The target was a Pseudomonadota acyl-CoA thioester hydrolase, possibly a single domain of it.

Target sequence: MQDQVQPTDPAATAWDFQNPFTLTVAPEPADIDGLGHTNNAVYVRWCEAIGWAHSEALGLSLQDWQRLDRAVAIRRGEYDYLLPSAQGDALTLGTWITASDGKLTMERRFQLLRPRDGAVIMRGRWQLVCIEISSGRPRRLPPEFLQVYGPAMVAGGAP

Starting minibinder sequence: GLRVVQELDFPPDYDLSKLADFTEEQLVEFFRNGGDPEAGISAKLDIYVDDKRFFPSGDDELRELVRAQMRVLRLIKAAKDRARQ

All structures and outcomes here were computational predictions, not laboratory measurements.

The first candidate carried P12N+L16I. In the binder's loop, Pro12 grazed target Pro138, while Leu16, in its first helix, rested on target Ile131 and Gly136. The candidate was predicted to bind more weakly than its parent sequence, the starting design. Asn12 hydrogen-bonded to target Arg75, but Ile16 lost the Ile131 contact, perhaps because its branched side chain fitted less well.

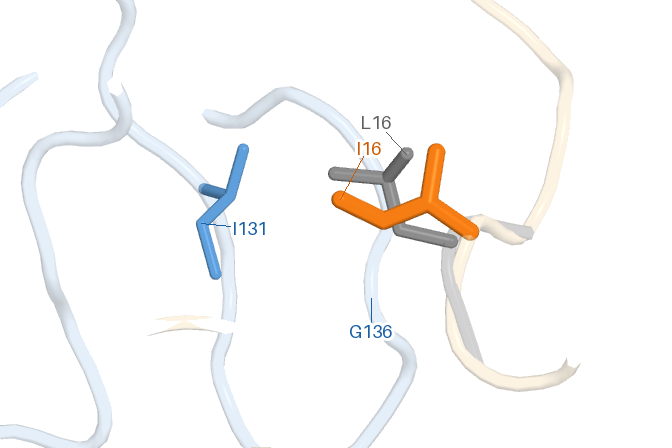
L16I beside target Ile131 and Gly136, with the old side chain gray, the new one orange and target residues blue. Here and below, any dashes link polar atoms that lie close in one sampled model; the text goes by what most predictions agree on, which may be fewer bonds.

L16E+V72Y changed Leu16 again, along with the binder's Val72, which lay in the third helix against target Ala71 and Ala73. The pair was expected to reduce affinity sharply. No reliable complex emerged, so the cause was uncertain, although both a charge on a nonpolar patch and a bulky ring in a snug site were plausible liabilities.

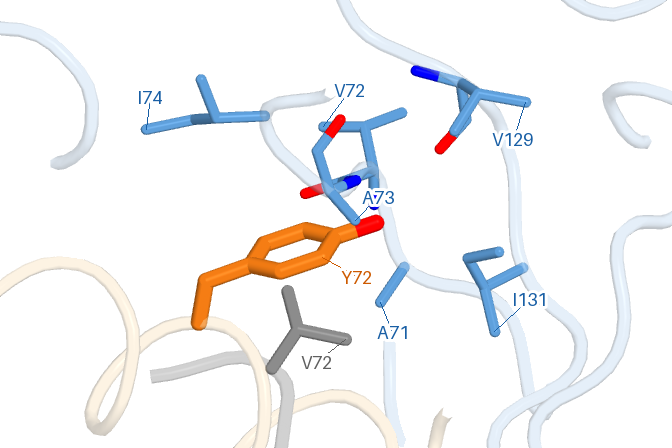
V72Y, overlaid on the parent's pose, near target Ala71, Val72, Ala73 and Ile74.

In F10L+A68G, the binder's loop residue Phe10 had covered target Val129, Ile131 and Pro138, and Ala68, in the third helix, had only brushed target Val44, Glu48 and Ile74. Weaker binding was predicted. Leu10 retained a backbone hydrogen bond to target Arg75 but none of the ring's packing, and glycine may also have loosened the helix.

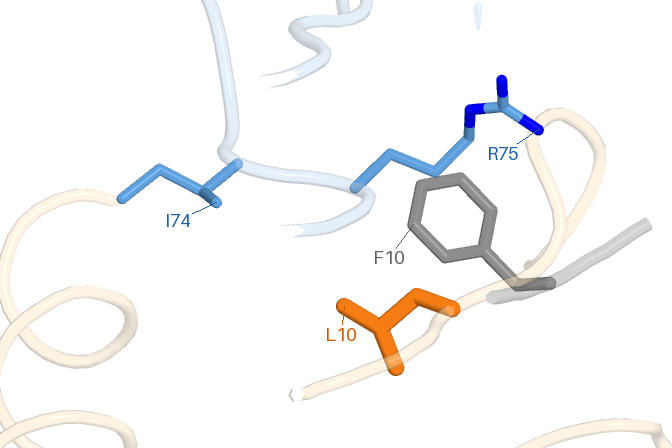
F10L near target Ile74 and Arg75, with the old binder overlaid on the new pose.

Next came L8A+E61D+Q69D. The binder's Leu8, in its first strand, paired through its backbone with target Arg75. In its third helix, Glu61 lay lightly against target Asn40, Ala41 and Tyr81, and Gln69 hydrogen-bonded to the backbone of target Ile74. This candidate was predicted to bind far more weakly. Its placement was too uncertain to interpret, though aspartate is shorter than glutamine and cannot normally donate a hydrogen bond.

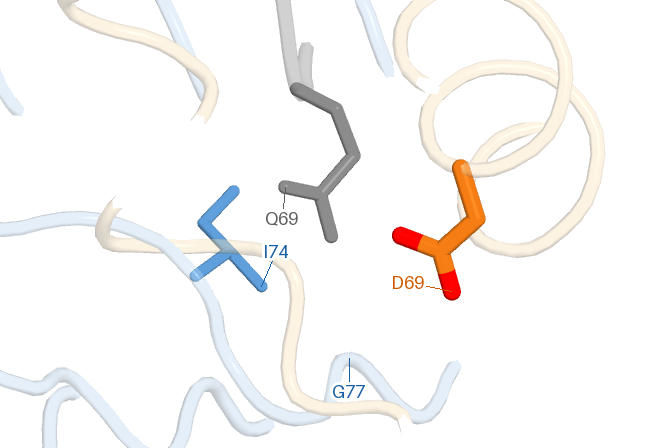
Q69D, overlaid on the parent's pose, near target Ile74 and Gly77.

R3K+A68D+A79D altered the binder's Arg3, a strand residue salt-bridged to target Glu78 and Asp80, as well as Ala68 and Ala79, the latter just reaching target Ile133 and Ser134. A large reduction in affinity was expected. Lys3 kept only the Glu78 bridge, and Asp68 pressed against target Glu48, where like charges probably repelled.

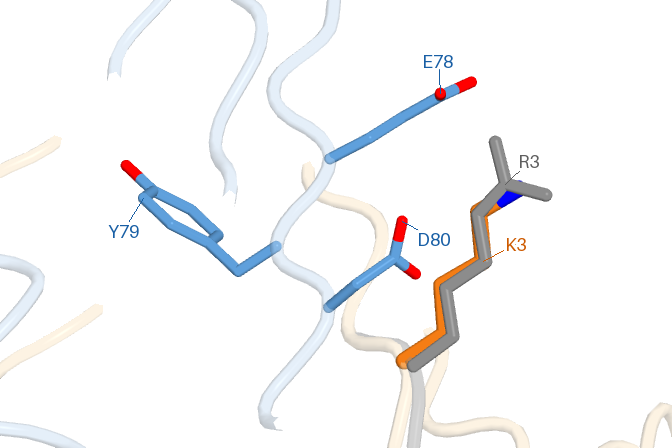
R3K beside target Glu78, Tyr79 and Asp80.

R3E+L16P+E64A revisited Arg3 and Leu16 and replaced the binder's helical Glu64, which touched target Ala41 and formed a salt bridge with target Arg45. Binding was predicted to be much weaker. No dependable pose was obtained, but Glu3 would have faced acidic residues, proline lacks a backbone hydrogen-bond donor, and alanine cannot pair with arginine.

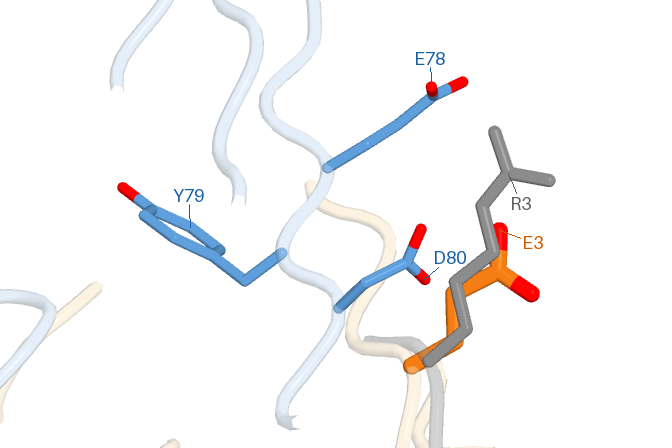
R3E near target Glu78, Tyr79 and Asp80.

V49I+A68M combined a mutation in the binder's second strand, where Val49 had no lasting target contact, with another at the loosely fitting Ala68. It was expected to enhance affinity and became the parent sequence. Ile49 remained off the interface, whereas Met68 packed against target Val44, Glu48, Ile74 and Trp126. The long, uncharged side chain probably filled space that alanine left empty, although it was not tested alone.

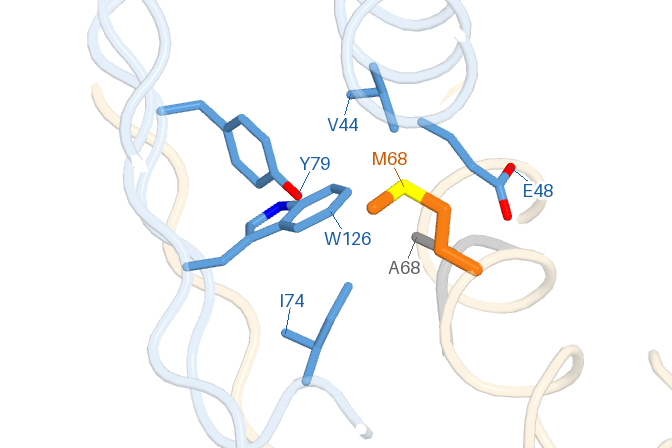
A68M among target Val44, Glu48, Ile74, Tyr79 and Trp126.

F55I+L65F+A83R followed. The binder's Leu65, in the third helix, sat against target Val44 and Tyr79, while Phe55 in a loop and Ala83 near the helix end had no consistent partners. The candidate was predicted to bind more tightly, and all three mutations were carried forward. Phe65 now rested on target Ile74, Arg83 hydrogen-bonded to the backbone of target Ser134, and Ile55 still made no stable contact. Better filling by the ring or anchoring of the helix end could have explained the gain.

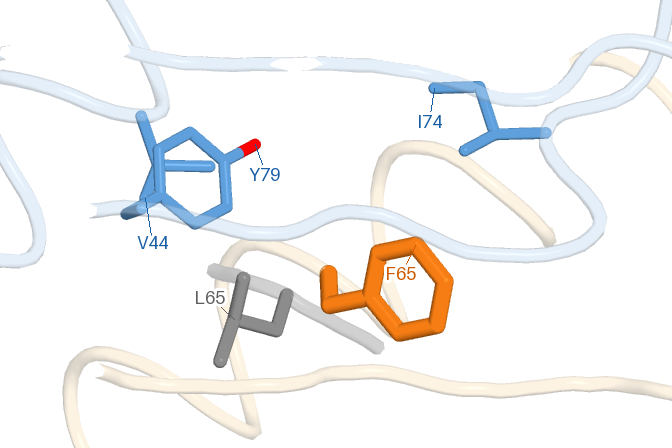
L65F beside target Val44, Ile74 and Tyr79.

P12N+D13N+V72R changed the binder's Pro12, still grazing target Pro138; Asp13, joined to target Arg137 by a backbone hydrogen bond; and Val72, lying on target Ala73. These mutations were expected to reduce affinity. Asn12 hydrogen-bonded to target Arg75 and Arg72 formed a salt bridge with target Glu48, but Asn13 lost its bond to Arg137. The new polar contacts may not have offset a disturbed loop or the cost of stripping water from arginine.

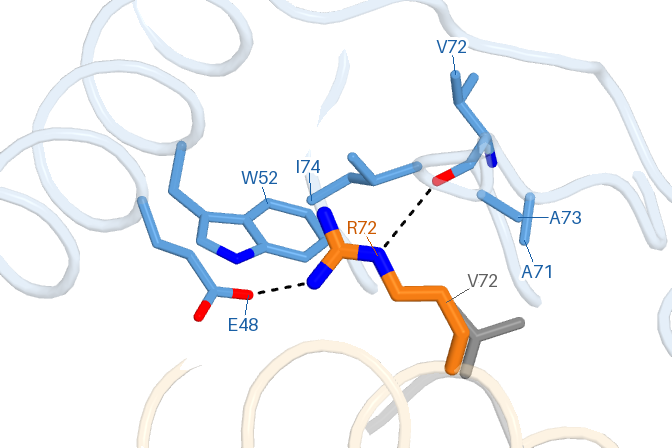
V72R near target Glu48, Trp52, Ala71, Val72 and Ala73.

P12I+E61F also removed Pro12, together with the binder's Glu61, which by then lay against target Asn40, Val44 and Tyr81 and hydrogen-bonded to the tyrosine. The prediction was for weaker binding. Ile12 reached target Leu104, and Phe61 exchanged the hydrogen bond for contact with target Ala41. Losing either that bond or proline's rigidity might have outweighed the added packing.

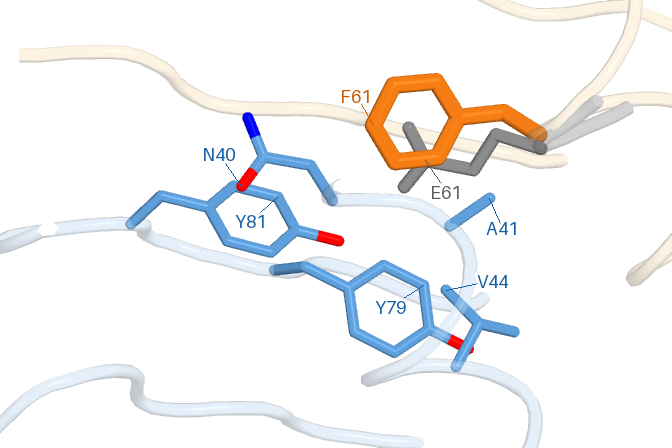
E61F among target Asn40, Ala41, Val44, Tyr79 and Tyr81.

F10M+E64M+A79I replaced the binder's Phe10 on its nonpolar patch, Glu64 at target Val44 and Arg45, and Ala79, now against target Ile133. The candidate was predicted to bind much more weakly. Met10 left the patch for target Arg75, Met64 kept its packing without the salt bridge, and Ile79 shifted to target Ser134. Each of these losses could have contributed.

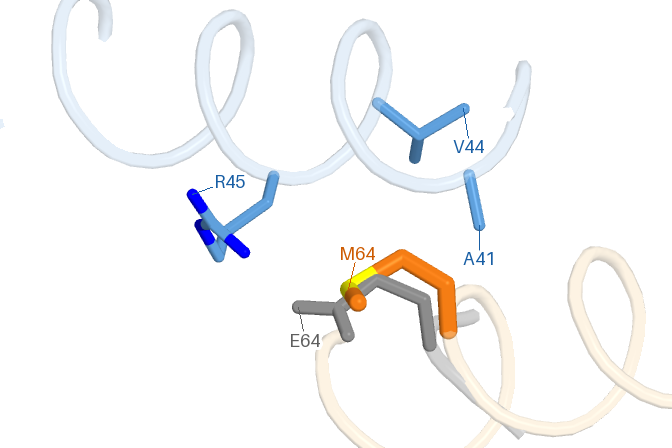
E64M beside target Ala41, Val44 and Arg45.

P12I+Y48R joined the mutation of Pro12, near target Pro138, to one at the binder's Tyr48, a second-strand residue without regular target contact. Reduced affinity was expected. Ile12 again touched target Leu104, and Arg48 found no partner. Every candidate lacking Pro12 had been predicted to bind more weakly, suggesting that proline helped shape the loop.

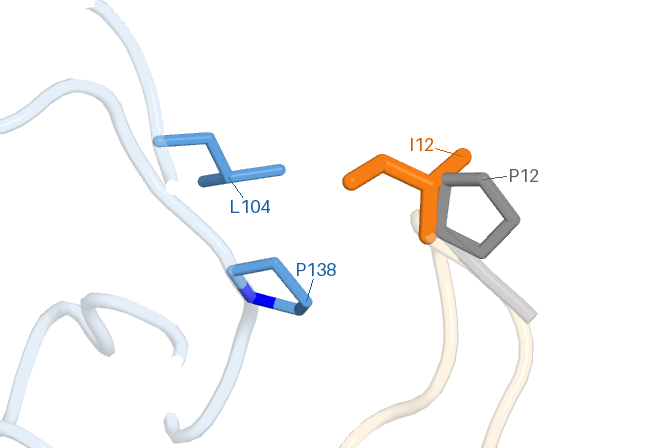
P12I near target Leu104 and Pro138.

In L2W+V5T+D60P, the binder's Leu2 had packed against target Tyr81 and paired with its backbone, Val5 had lain on target Arg76 and Glu78, and Asp60 had hydrogen-bonded to target Asn39. The combination was expected to reduce affinity substantially. Trp2 added contact with target Asn40, but Thr5 hardly reached its neighbours, Pro60 lost the hydrogen bond, and the binder's Glu61 came away from target Val44 and Tyr81. This end of the interface had probably been displaced.

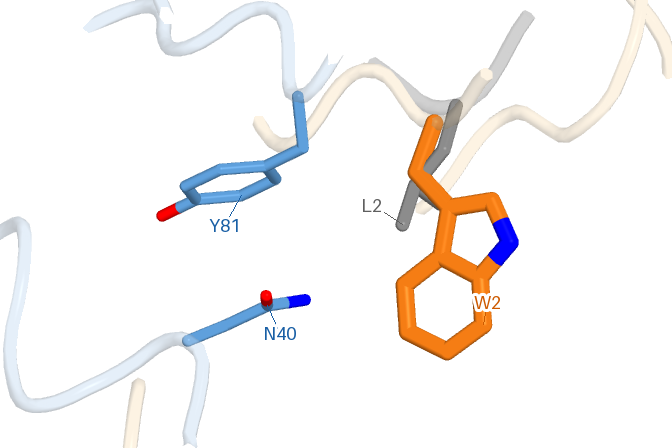
L2W beside target Asn40 and Tyr81.

Y48R+E61F combined mutations of the binder's noncontacting Tyr48 and of Glu61, the hydrogen-bond partner of target Tyr81. Predicted affinity was essentially unchanged, and the parent sequence was kept. Arg48 stayed clear of the target, while Phe61 covered target Asn40, Ala41, Val44 and Tyr81. Its packing may have balanced the lost bond, which pointed to P12I as the likelier liability in the earlier pairings.

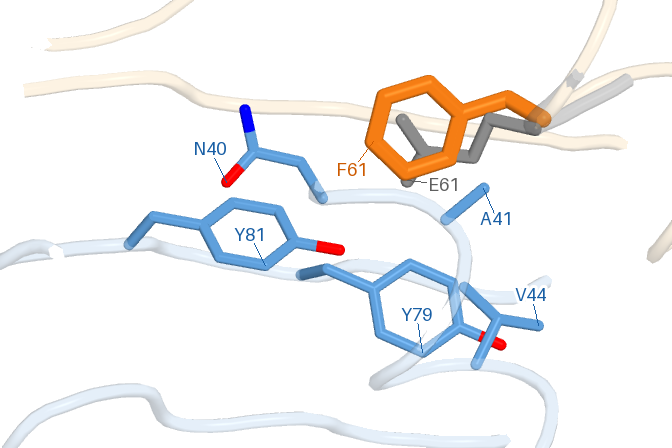
E61F near target Asn40, Ala41, Val44, Tyr79 and Tyr81.

F10E+D15N+R71S changed the binder's Phe10, still on target Val129, Ile131 and Pro138; Asp15, skimming target Ser135, Gly136 and Arg137; and the helical Arg71, salt-bridged to target Glu48. Far weaker binding was predicted. Asn15 lay against Arg137, Ser71 offered Glu48 only a hydrogen bond, and Glu10 lost stable contact altogether. The binder's Tyr14 moved onto Val129 and Pro138 but apparently could not compensate. As with leucine and methionine, the result suggested that position 10 suited an aromatic ring.

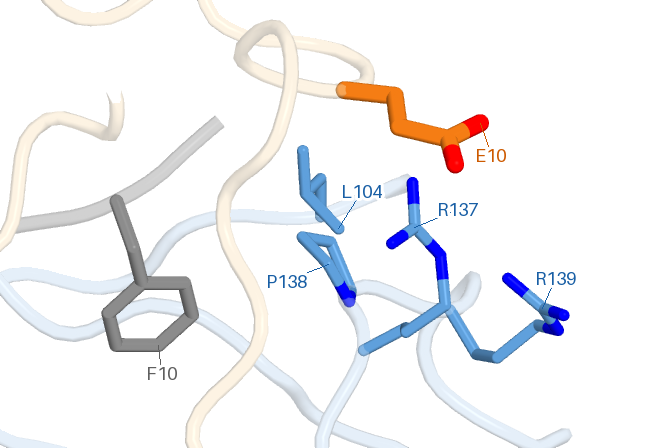
F10E near target Leu104, Arg137, Pro138 and Arg139, with the old binder overlaid on the new pose.

L16F+K52P+E61F altered the binder's Leu16 on target Ile131 and Gly136, Lys52 in a loop without stable target contact, and Glu61 at target Tyr81. The candidate was predicted to bind more tightly and replaced the parent sequence. Phe16 preserved leucine's packing and its backbone hydrogen bond to Gly136, though the binder's Phe10 gave up Ile131. Pro52 brushed target Leu35, and Phe61 packed as before. Since E61F had brought no predicted gain previously, the larger side chain at 16 or a stiffer loop at 52 may have been responsible, but the contacts did not settle this.

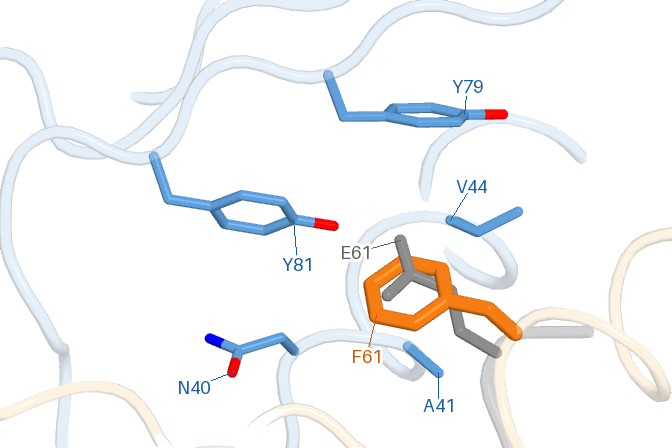
E61F against target Asn40, Ala41, Val44, Tyr79 and Tyr81.

The best design overall carried L16F+V49I+K52P+F55I+E61F+L65F+A68M+A83R. It was predicted to bind far more tightly than the starting design, with a confidently modelled interface.

Final sequence: GLRVVQELDFPPDYDFSKLADFTEEQLVEFFRNGGDPEAGISAKLDIYIDDPRFIPSGDDFLREFVRMQMRVLRLIKAAKDRRRQ

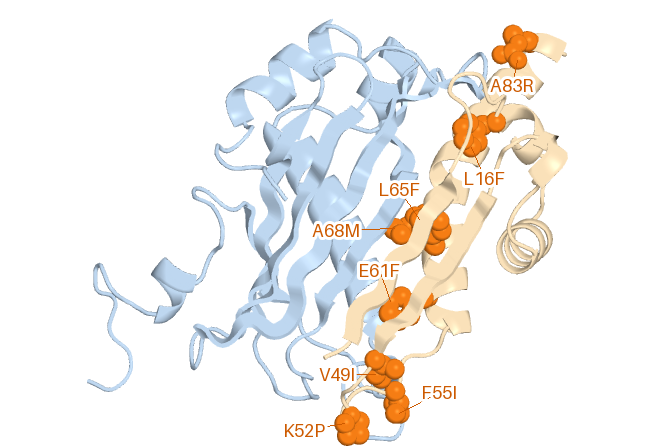
The final complex, with the target pale blue, the binder pale orange and side chains that differ from the start as orange spheres.

Overall, the predictions favored a binder whose first strand paired with the target backbone from Arg75 to Tyr81, with Arg3 facing target Glu78 and Asp80, and acidic residues at 7 and 9 facing target Arg76 and Arg75. Beyond the strand, they favored Phe10 on target Val129 and Pro138, proline at 12, and leucine or phenylalanine at 16 on target Ile131 and Gly136.

Along the binder's third helix, the preferred designs placed large nonpolar side chains at 65 and 68, near target Ile74 and Val44, and a compact one at 72, while 61 accepted glutamate or phenylalanine. Around these, binder Asp60, Glu64, Gln69, Arg71 and Arg83 met target Asn39, Arg45, Ile74, Glu48 and Ser134, respectively. Although mutations were only tested in combination, the predictions argued against acids at binder positions 3, 10, 16 and 68, bulky residues at 72, removal of Phe10 or Pro12, and giving up established salt bridges.